Designing a minibinder against a Pseudomonadota ATPase

The target is an ATPase from Pseudomonadota, and the sequence shown may be a single domain of it.

Target sequence: MPPSARSPSTPPPSAATSSCCPEPRRAARARADPDLKARWFIGPDDWMPVRRELDLRVGGQELLQGRFAKSGRETLFTARYHDIVKGERLVYVYDMHTAGKLHSTSLATVEMRPRGAGTQPVFTEQVAFLDGTDGRERTASRERGTAAHLDRIGRALREAS
Starting binder: MEERVSYDLSPLSSGGTLLFQRIIVDVDDDDGDEEEVAAAMLRAYREVVRRALEELIRSGSVKSFEEADELFGSRLLNRAFAALLYAFILD

Predicted starting complex, target first:
Amino acid sequence: MPPSARSPSTPPPSAATSSCCPEPRRAARARADPDLKARWFIGPDDWMPVRRELDLRVGGQELLQGRFAKSGRETLFTARYHDIVKGERLVYVYDMHTAGKLHSTSLATVEMRPRGAGTQPVFTEQVAFLDGTDGRERTASRERGTAAHLDRIGRALREAS
Amino acid sequence: MEERVSYDLSPLSSGGTLLFQRIIVDVDDDDGDEEEVAAAMLRAYREVVRRALEELIRSGSVKSFEEADELFGSRLLNRAFAALLYAFILD
């Protein structure tokens, strides 16, 4: 068996899927109520998975591809995990494509901070929602008004922070 | 168990929107298990997404919640976040 300490960053696809599945220790710890798991994995009503791969390791990736049954609209979520410190920190980036166009991209972090005798999970994310066009096309869309409405919304919400 | 959220939506030049969000959950040492913690984070995440969609509707940028939801991919984002929390927190 290869050394476990310093593996290459290219894991096998089958290993990626096994790392995301409910495992005995998760099932035992949760004594997994199937209804509880369903509440965790709240998905779209008519969204159908096409392909899923998950390799939750540093340098690993996630791929989640699906299609809405009614519209036929295809979706692709891809993520890359940059930092994983078990029980402490997760840092990842992701892209979402819808209908073949880049819809959004993000840098996200999860941190499990100590707090007294307890813990304080913190999730931080910056997401860019794009209009799916290049720069020239976005300028024309702004002249038609659609992008300008989205831009104004962000400023209106800042006061709550 | 307490959940706190903050978020900001800002325009990008030439179109698009930047969302910055932060979710903090305070868990005492005798509060619920890891599943309850992840559920609290997911609830907060879904609330931020919901508020953003409502703002899009109020602004007139989209006609309905269903249209806004498909445009933002909010149901996909919620599903991806839930799967991630499950894998990372529950291991």

Every structure, gain, loss and tie described here is a computational estimate, not a measurement.

The first design carries R22Y, R75Y and L85E. In the starting binder, Arg22 on strand 2 packs against the target's Val122 with the like charge of the target's Arg113 nearby. Arg75 on helix 3 packs on the target's Pro44, and Leu85, also on helix 3, only grazes the target's Trp40. Together the three substitutions likely make the binder, relative to the incumbent, a much looser binder in the model, so the starting binder remains the incumbent. Tyr22 now packs on the target's Thr124, Tyr75 hydrogen-bonds to Tyr94, and Glu85 pairs with Arg31 and Arg52. Glu85 also sits near the target's Glu62, and that repulsion may offset some of the new pairing.

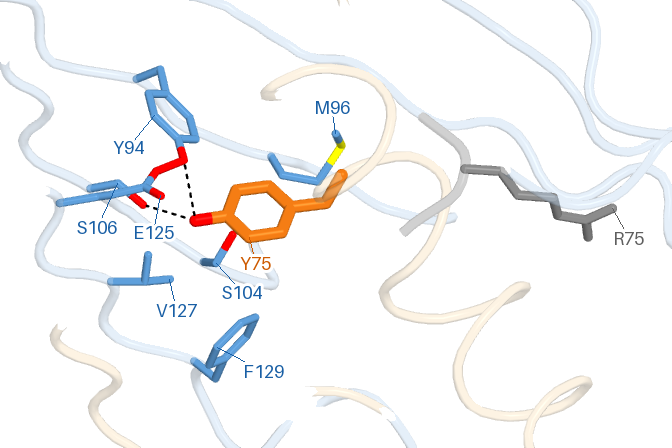
Close-up of R75Y with the old binder laid onto the new pose: old side chain gray, new one orange, and the target's Tyr94, Met96 and Val127 among the residues in blue. Here and below, any dashes link polar atoms that lie close in one sampled model; the description keeps to bonds found in a majority of the models.

The next design combines L9V and L77E. Leu9, on strand 1, has no lasting contact with the target. Leu77, on helix 3, packs on the target's Tyr94 and Met96. Should the binder carry L9V and L77E, its predicted affinity for the target will fall, and the incumbent stays. Val9 does little more than brush the target's Ile153, while Glu77 holds no steady contact at all. A charged side chain is probably a poor replacement for a greasy one beside Tyr94 and Met96.

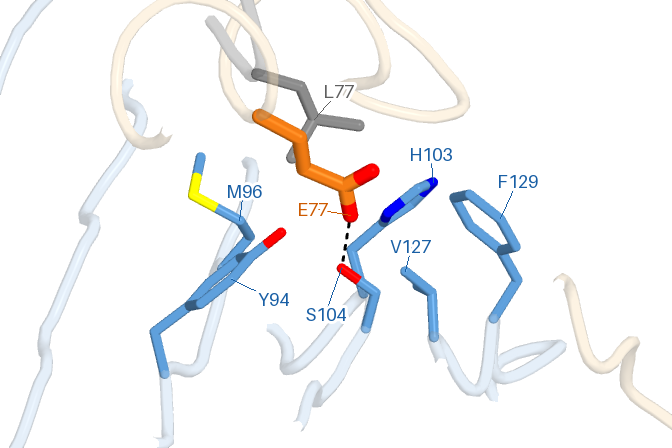
Close-up of L77E, with the target's Tyr94, Met96 and Phe129 among the residues drawn.

Another design brings in Y7R, T17I and L85K. Tyr7 on strand 1 has no steady partner on the target. Thr17, at the start of strand 2, pairs backbone to backbone with the target's Phe129, and Leu85 touches Trp40 only lightly. Introduced into this binder, the trio is predicted to be a large setback for binding, and it is not carried forward. Ile17 keeps the backbone pairing and adds packing on the target's Phe129 and Gly135, but the binder as a whole settles in a different pose. The local contacts do not explain the size of the loss.

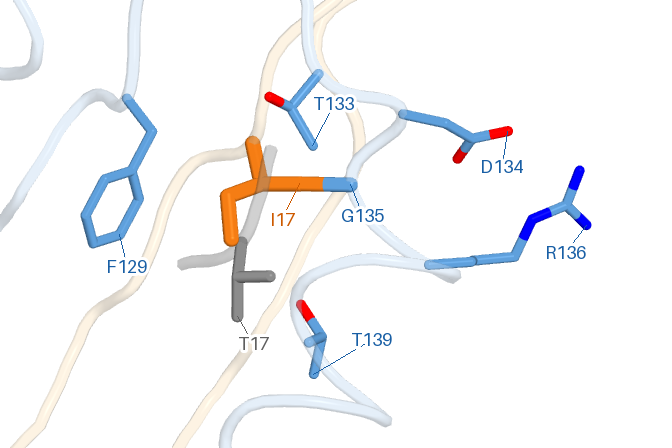
Close-up of T17I with the old binder laid onto the new pose, with the target's Phe129 and Gly135 among the residues drawn.

Two strand 2 substitutions, L19I and I24H, make up the next design. Leu19 pairs through its backbone with the target's Val127 and packs on Val127 and Phe129. Ile24 packs on the target's Gln120 and Val122. In the L19I, I24H variant, recognition of the target is predicted to be far poorer than in the incumbent, which is kept. Ile19 retains the backbone pairing but packs only on Phe129, and His24 packs only on Val122. The more polar histidine may suit the greasy Val122 less well, though the two substitutions cannot be separated.

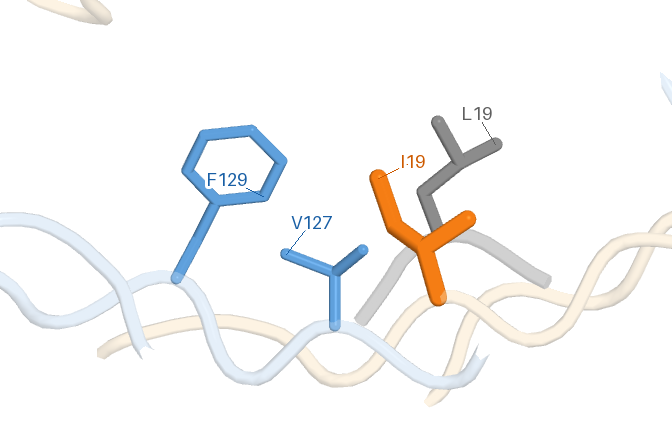
Close-up of L19I, with the target's Val127 and Phe129 drawn.

The next design has G60F and R79A. Gly60 lies in a loop away from the target. Arg79, on helix 3, makes light contacts with the target's Phe41, Ile42, Gly43, Trp47 and Leu64. The binder bearing G60F and R79A is predicted to underperform the incumbent by a wide margin, so the incumbent stands. Phe60 finds no steady contact, and neither does Ala79. The short alanine probably cannot reach what the long arginine touched, but those contacts were too light to account for so large a drop.

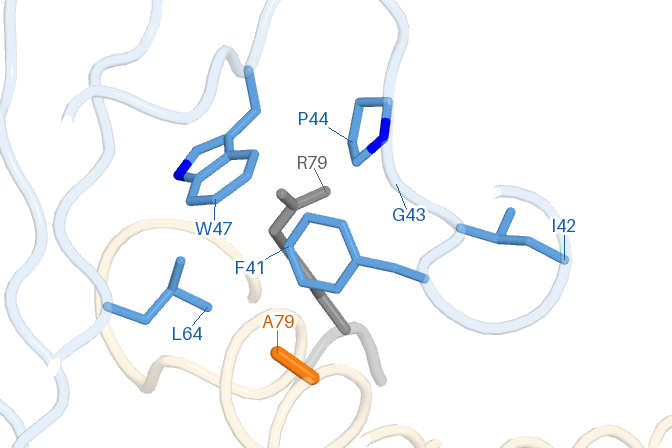
Close-up of R79A, with the target's Phe41, Trp47 and Leu64 among the residues drawn.

E34K and S61V come next. Glu34, on helix 1, forms a salt bridge with the target's Arg29, while Ser61, in a loop, touches nothing steadily. Predicted binding of this binder to the target, given E34K and S61V, stays about level, and the incumbent is retained. Lys34 loses the salt bridge, as expected for a positive charge facing an arginine. Val61 gains packing on the target's Arg152, Ile153 and Ala156, which may offset that loss.

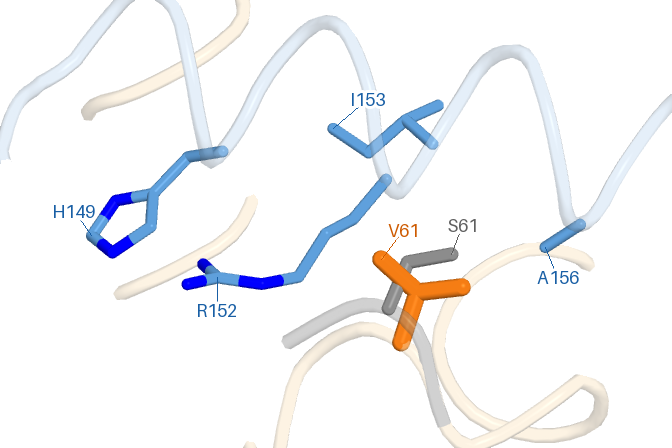
Close-up of S61V with the old binder laid onto the new pose, with the target's His149, Arg152, Ile153 and Ala156 drawn.

The following design holds P11E, R46K and L71M. Pro11, on strand 1, has no steady contact. Arg46, on helix 1, packs on the target's Ile42, and Leu71, on helix 2, lightly meets Arg73 and His103. These three likely make the binder, relative to the incumbent, neither noticeably tighter nor looser in the model, and they are not carried forward. Glu11 grazes the target's Leu150, Lys46 lets go of Ile42, and the backbone of Met71 hydrogen-bonds to His103. The packing by Arg46 is perhaps not essential, since its loss comes at no clear cost here.

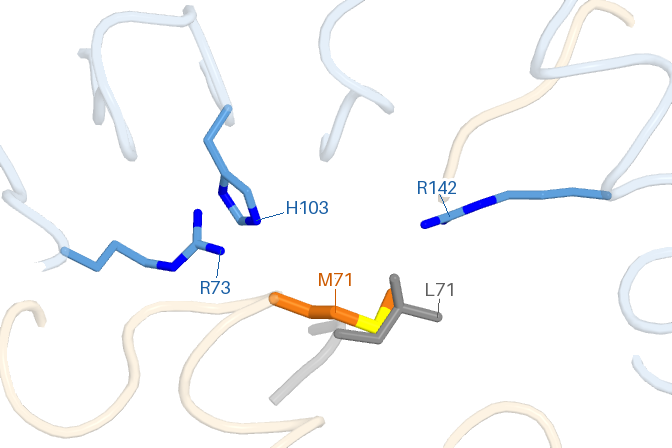
Close-up of L71M, with the target's Arg73, His103 and Arg142 drawn.

Three substitutions that add bulk follow: L12F on strand 1, A39V on helix 1 and A82Y on helix 3. Leu12 lightly touches the target's Ala128, Phe129 and Leu130, Ala39 lightly touches Trp40, and Ala82 packs on Trp40. Should the binder carry all three, its predicted affinity for the target will fall sharply, and the incumbent stays. The model gives no dependable placement for this variant, so its new contacts cannot be read. The added bulk may crowd the fit, but which residue matters most is unknown.

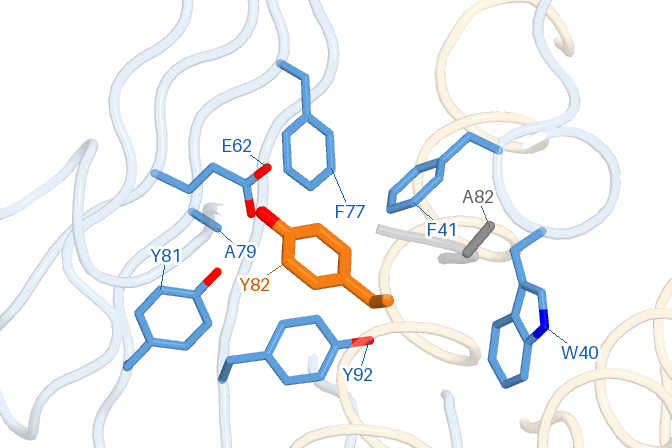
Close-up of A82Y, the variant laid onto the earlier design's pose, with the target's Trp40, Phe41 and Tyr81 among the residues drawn.

The next design carries Y7L, L19M and F20N. Tyr7 still lacks a steady contact. Leu19 has its backbone pairing with Val127 and its packing on Val127 and Phe129, and Phe20, its neighbor on strand 2, packs on the target's Thr124 and Gln126. Introduced into this binder, the three are predicted to be an improvement for binding, and this design becomes the incumbent. Met19 keeps every contact Leu19 had, while Asn20 gives up Thr124 but hydrogen-bonds to Gln126. A polar side chain plausibly suits the polar Gln126, though the gain belongs to the group.

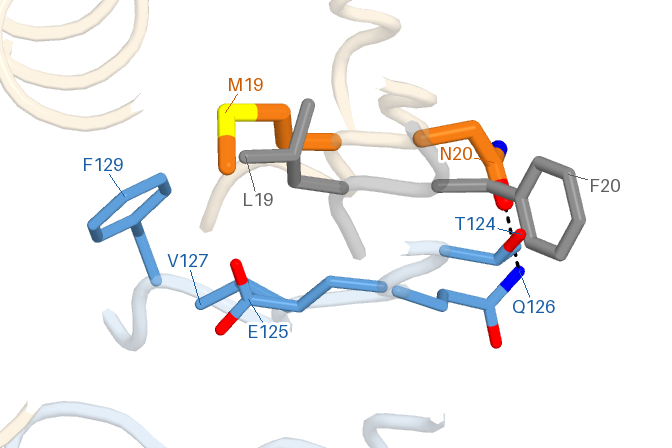
Close-up of L19M and F20N, with the target's Thr124, Gln126, Val127 and Phe129 among the residues drawn.

On that new incumbent, the next design makes D29S, E70W and L76Y. Asp29, in a loop, has no steady contact. Glu70, on helix 2, forms a salt bridge with the target's Arg73 and hydrogen bonds to Ser71 and Thr98. Leu76, on helix 3, packs on Pro44, Trp47 and Thr75. In this variant, recognition of the target is predicted to be poorer than in the incumbent, which is kept. Trp70 packs broadly, from Phe68 to Thr98, and Tyr76 reaches Trp47, Leu64, Phe77 and Met96. Packing evidently does not make up the difference; losing the charge pairing with Arg73 may be part of the cost.

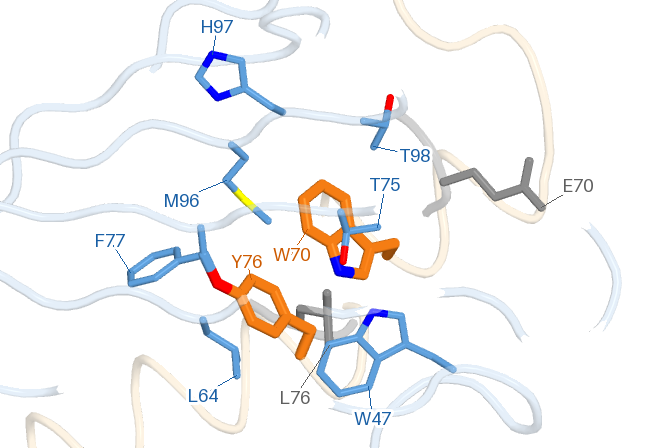
Close-up of E70W and L76Y with the old binder laid onto the new pose, with the target's Trp47, Phe77, Met96 and Thr98 among the residues drawn.

Y45M and F88P form the next design. Tyr45, on helix 1, packs on the target's Phe123. Phe88, near the end of helix 3, packs on Arg89, Leu90, Val110 and Met112. The binder bearing Y45M and F88P is predicted to underperform the incumbent badly, and the incumbent stays. Met45 still packs on Phe123, but Pro88 meets only the target's Arg31, and the binder lands in a different pose. Proline lacks the broad aromatic face of phenylalanine and tends to disrupt helices, which probably contributes.

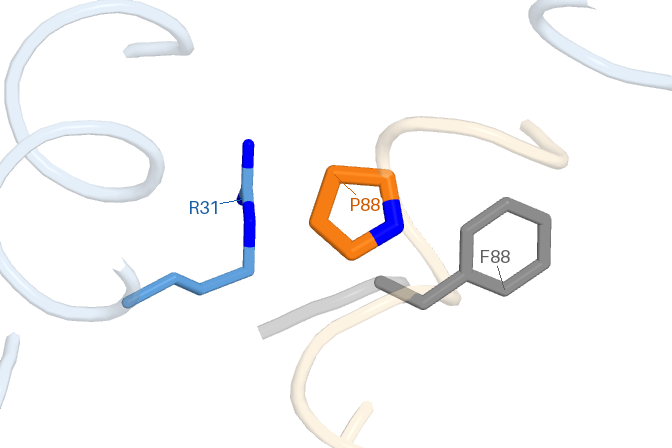
Close-up of F88P with the old binder laid onto the new pose, with the target's Arg31 drawn.

The next design replaces two acidic residues, with D30F and D69I. Asp30, in a loop, has no steady contact, and Asp69, on helix 2, only skims the target's Phe68. Predicted binding of this binder to the target, given D30F and D69I, drops steeply, so neither is carried forward. Phe30 brushes the target's Thr119, Ile69 holds nothing steadily, and the pose is again a different one. The contacts do not explain the result.

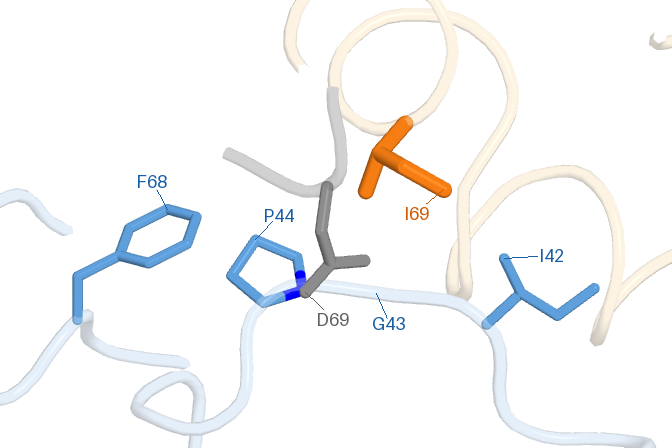
Close-up of D69I, with the target's Ile42, Gly43, Pro44 and Phe68 drawn.

Q21S and L76A come together in the next design. Gln21, on strand 2, pairs backbone to backbone with the target's Glu125, adds a further hydrogen bond to it, and packs on Phe123 and Glu125. Leu76 packs on Pro44, Trp47 and Thr75. Q21S and L76A likely make the binder, relative to the incumbent, a tighter binder in the model, and this design becomes the incumbent. Ser21 keeps only the backbone pairing, and Ala76 packs on Trp47 and Met96. The smaller side chains may let the binder settle more closely, as the pose does shift, but neither can be credited alone.

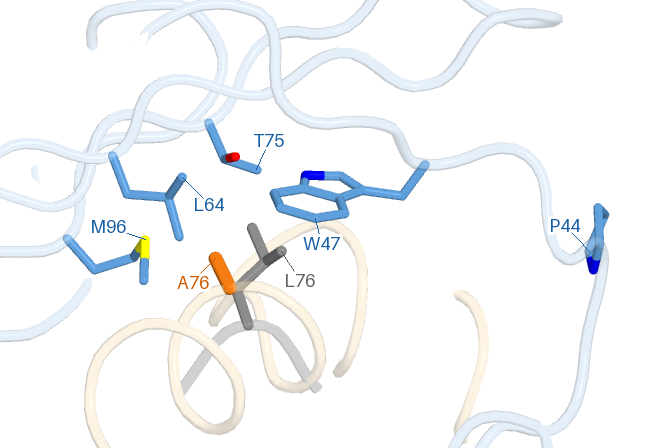
Close-up of L76A, with the target's Pro44, Trp47, Leu64, Thr75 and Met96 drawn.

The next design takes T17V, M41L and L84E. Thr17 pairs through its backbone with Phe129 and packs on it. Met41, on helix 1, packs on the target's Pro121 and Phe123, and Leu84, on helix 3, packs on Glu62, Tyr81 and Tyr92. Should the binder carry these three, its predicted affinity for the target will fall sharply, and the incumbent stays. Val17 keeps the backbone pairing, Leu41 only skims Pro121, and Glu84 has no steady contact. Near the target's Glu62, another negative charge is likely unwelcome.

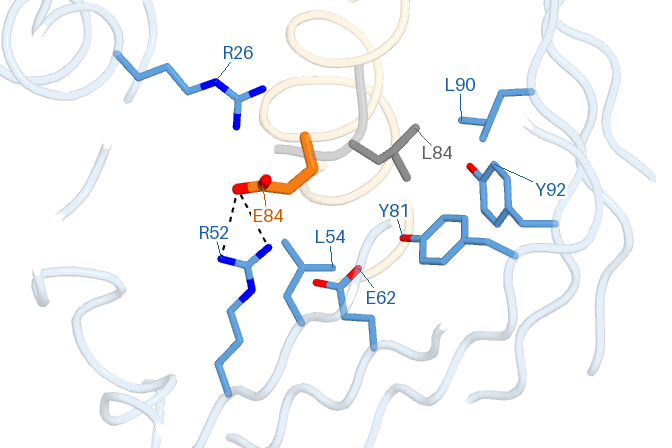
Close-up of L84E, with the target's Glu62, Tyr81, Leu90 and Tyr92 among the residues drawn.

M1I and L77Q make the next design. Met1, at the chain's start, touches nothing steadily, while Leu77 packs on the target's Phe77, Tyr94 and Met96. Introduced into this binder, the pair is predicted to be a setback for binding, and the incumbent is kept. Ile1 remains without contact. Gln77 hydrogen-bonds to Tyr94 and still packs on Met96, but loses Phe77. One polar contact probably does not repay the lost greasy packing.

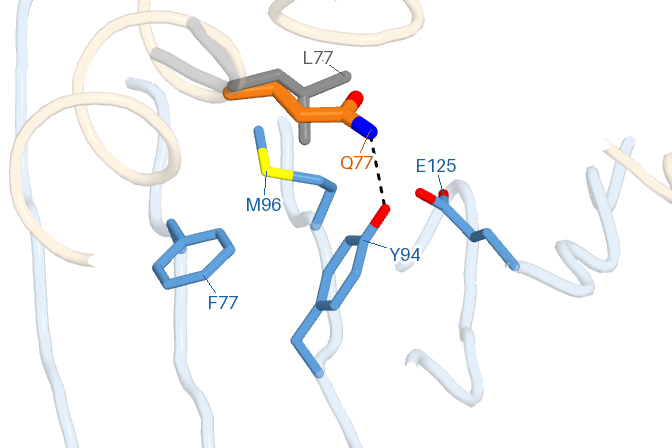
Close-up of L77Q, with the target's Phe77, Tyr94, Met96 and Glu125 drawn.

The next design joins L77Q with E36N and F72E. Glu36, on helix 1, has no steady contact, and Phe72, on helix 2, packs on the target's His103 and Phe129. In this variant, recognition of the target is predicted to be poorer than in the incumbent, which remains in place. Asn36 is still idle, Glu72 hydrogen-bonds to His103 but leaves Phe129, and Gln77 keeps only Tyr94. Polar side chains again seem a weak exchange for greasy packing.

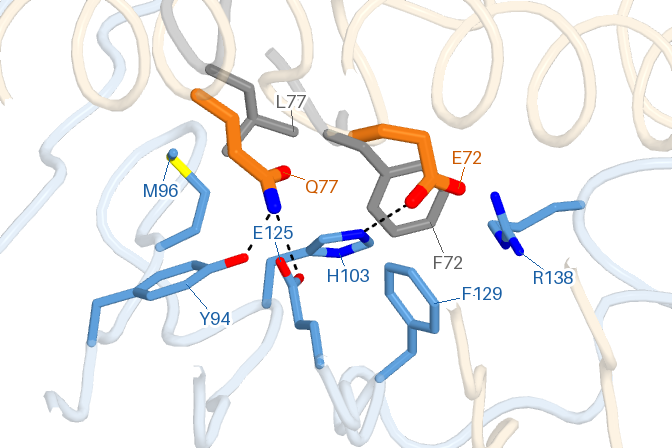
Close-up of F72E and L77Q with the old binder laid onto the new pose, with the target's Tyr94, Met96, His103 and Phe129 among the residues drawn.

The overall best is therefore the design that added Q21S and L76A to Y7L, L19M and F20N. It is predicted to be far better than the starting binder.

Final binder: MEERVSLDLSPLSSGGTLMNSRIIVDVDDDDGDEEEVAAAMLRAYREVVRRALEELIRSGSVKSFEEADELFGSRALNRAFAALLYAFILD

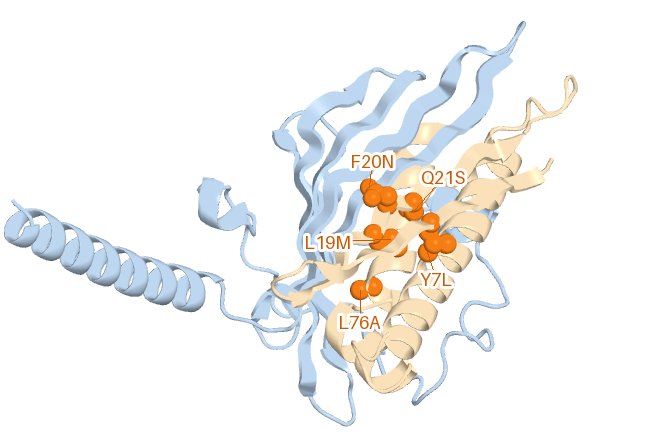
The whole final complex, target pale blue and binder pale orange, with the side chains that differ from the start as orange spheres.

What this target wants, as far as the predictions go, is a binder strand laid along its own edge from Thr119 to Phe129, backed by greasy helix faces. Binder strand 2, from Thr17 to Val25, does the pairing largely through its backbone. Its side chains have some freedom: Met19, Asn20 and Ser21 all sit in the best design, whereas Ile or Val at 17 and His at 24 appear only in designs that fell far behind, always with other substitutions.

On helix 3, the predictions favor a greasy residue at 77, against Phe77, Tyr94 and Met96; Glu once and Gln twice came with losses, though never alone. Leu84 and Phe88 look similar, with Glu at 84 and Pro at 88 best avoided. Position 76 seems to prefer something small, since Ala came with a gain and Tyr with a loss. On helices 1 and 2, Met41 and Phe72 supply further greasy packing worth keeping. More contact is not always better, and charge or polarity set against the greasy patches is the clearest thing to avoid.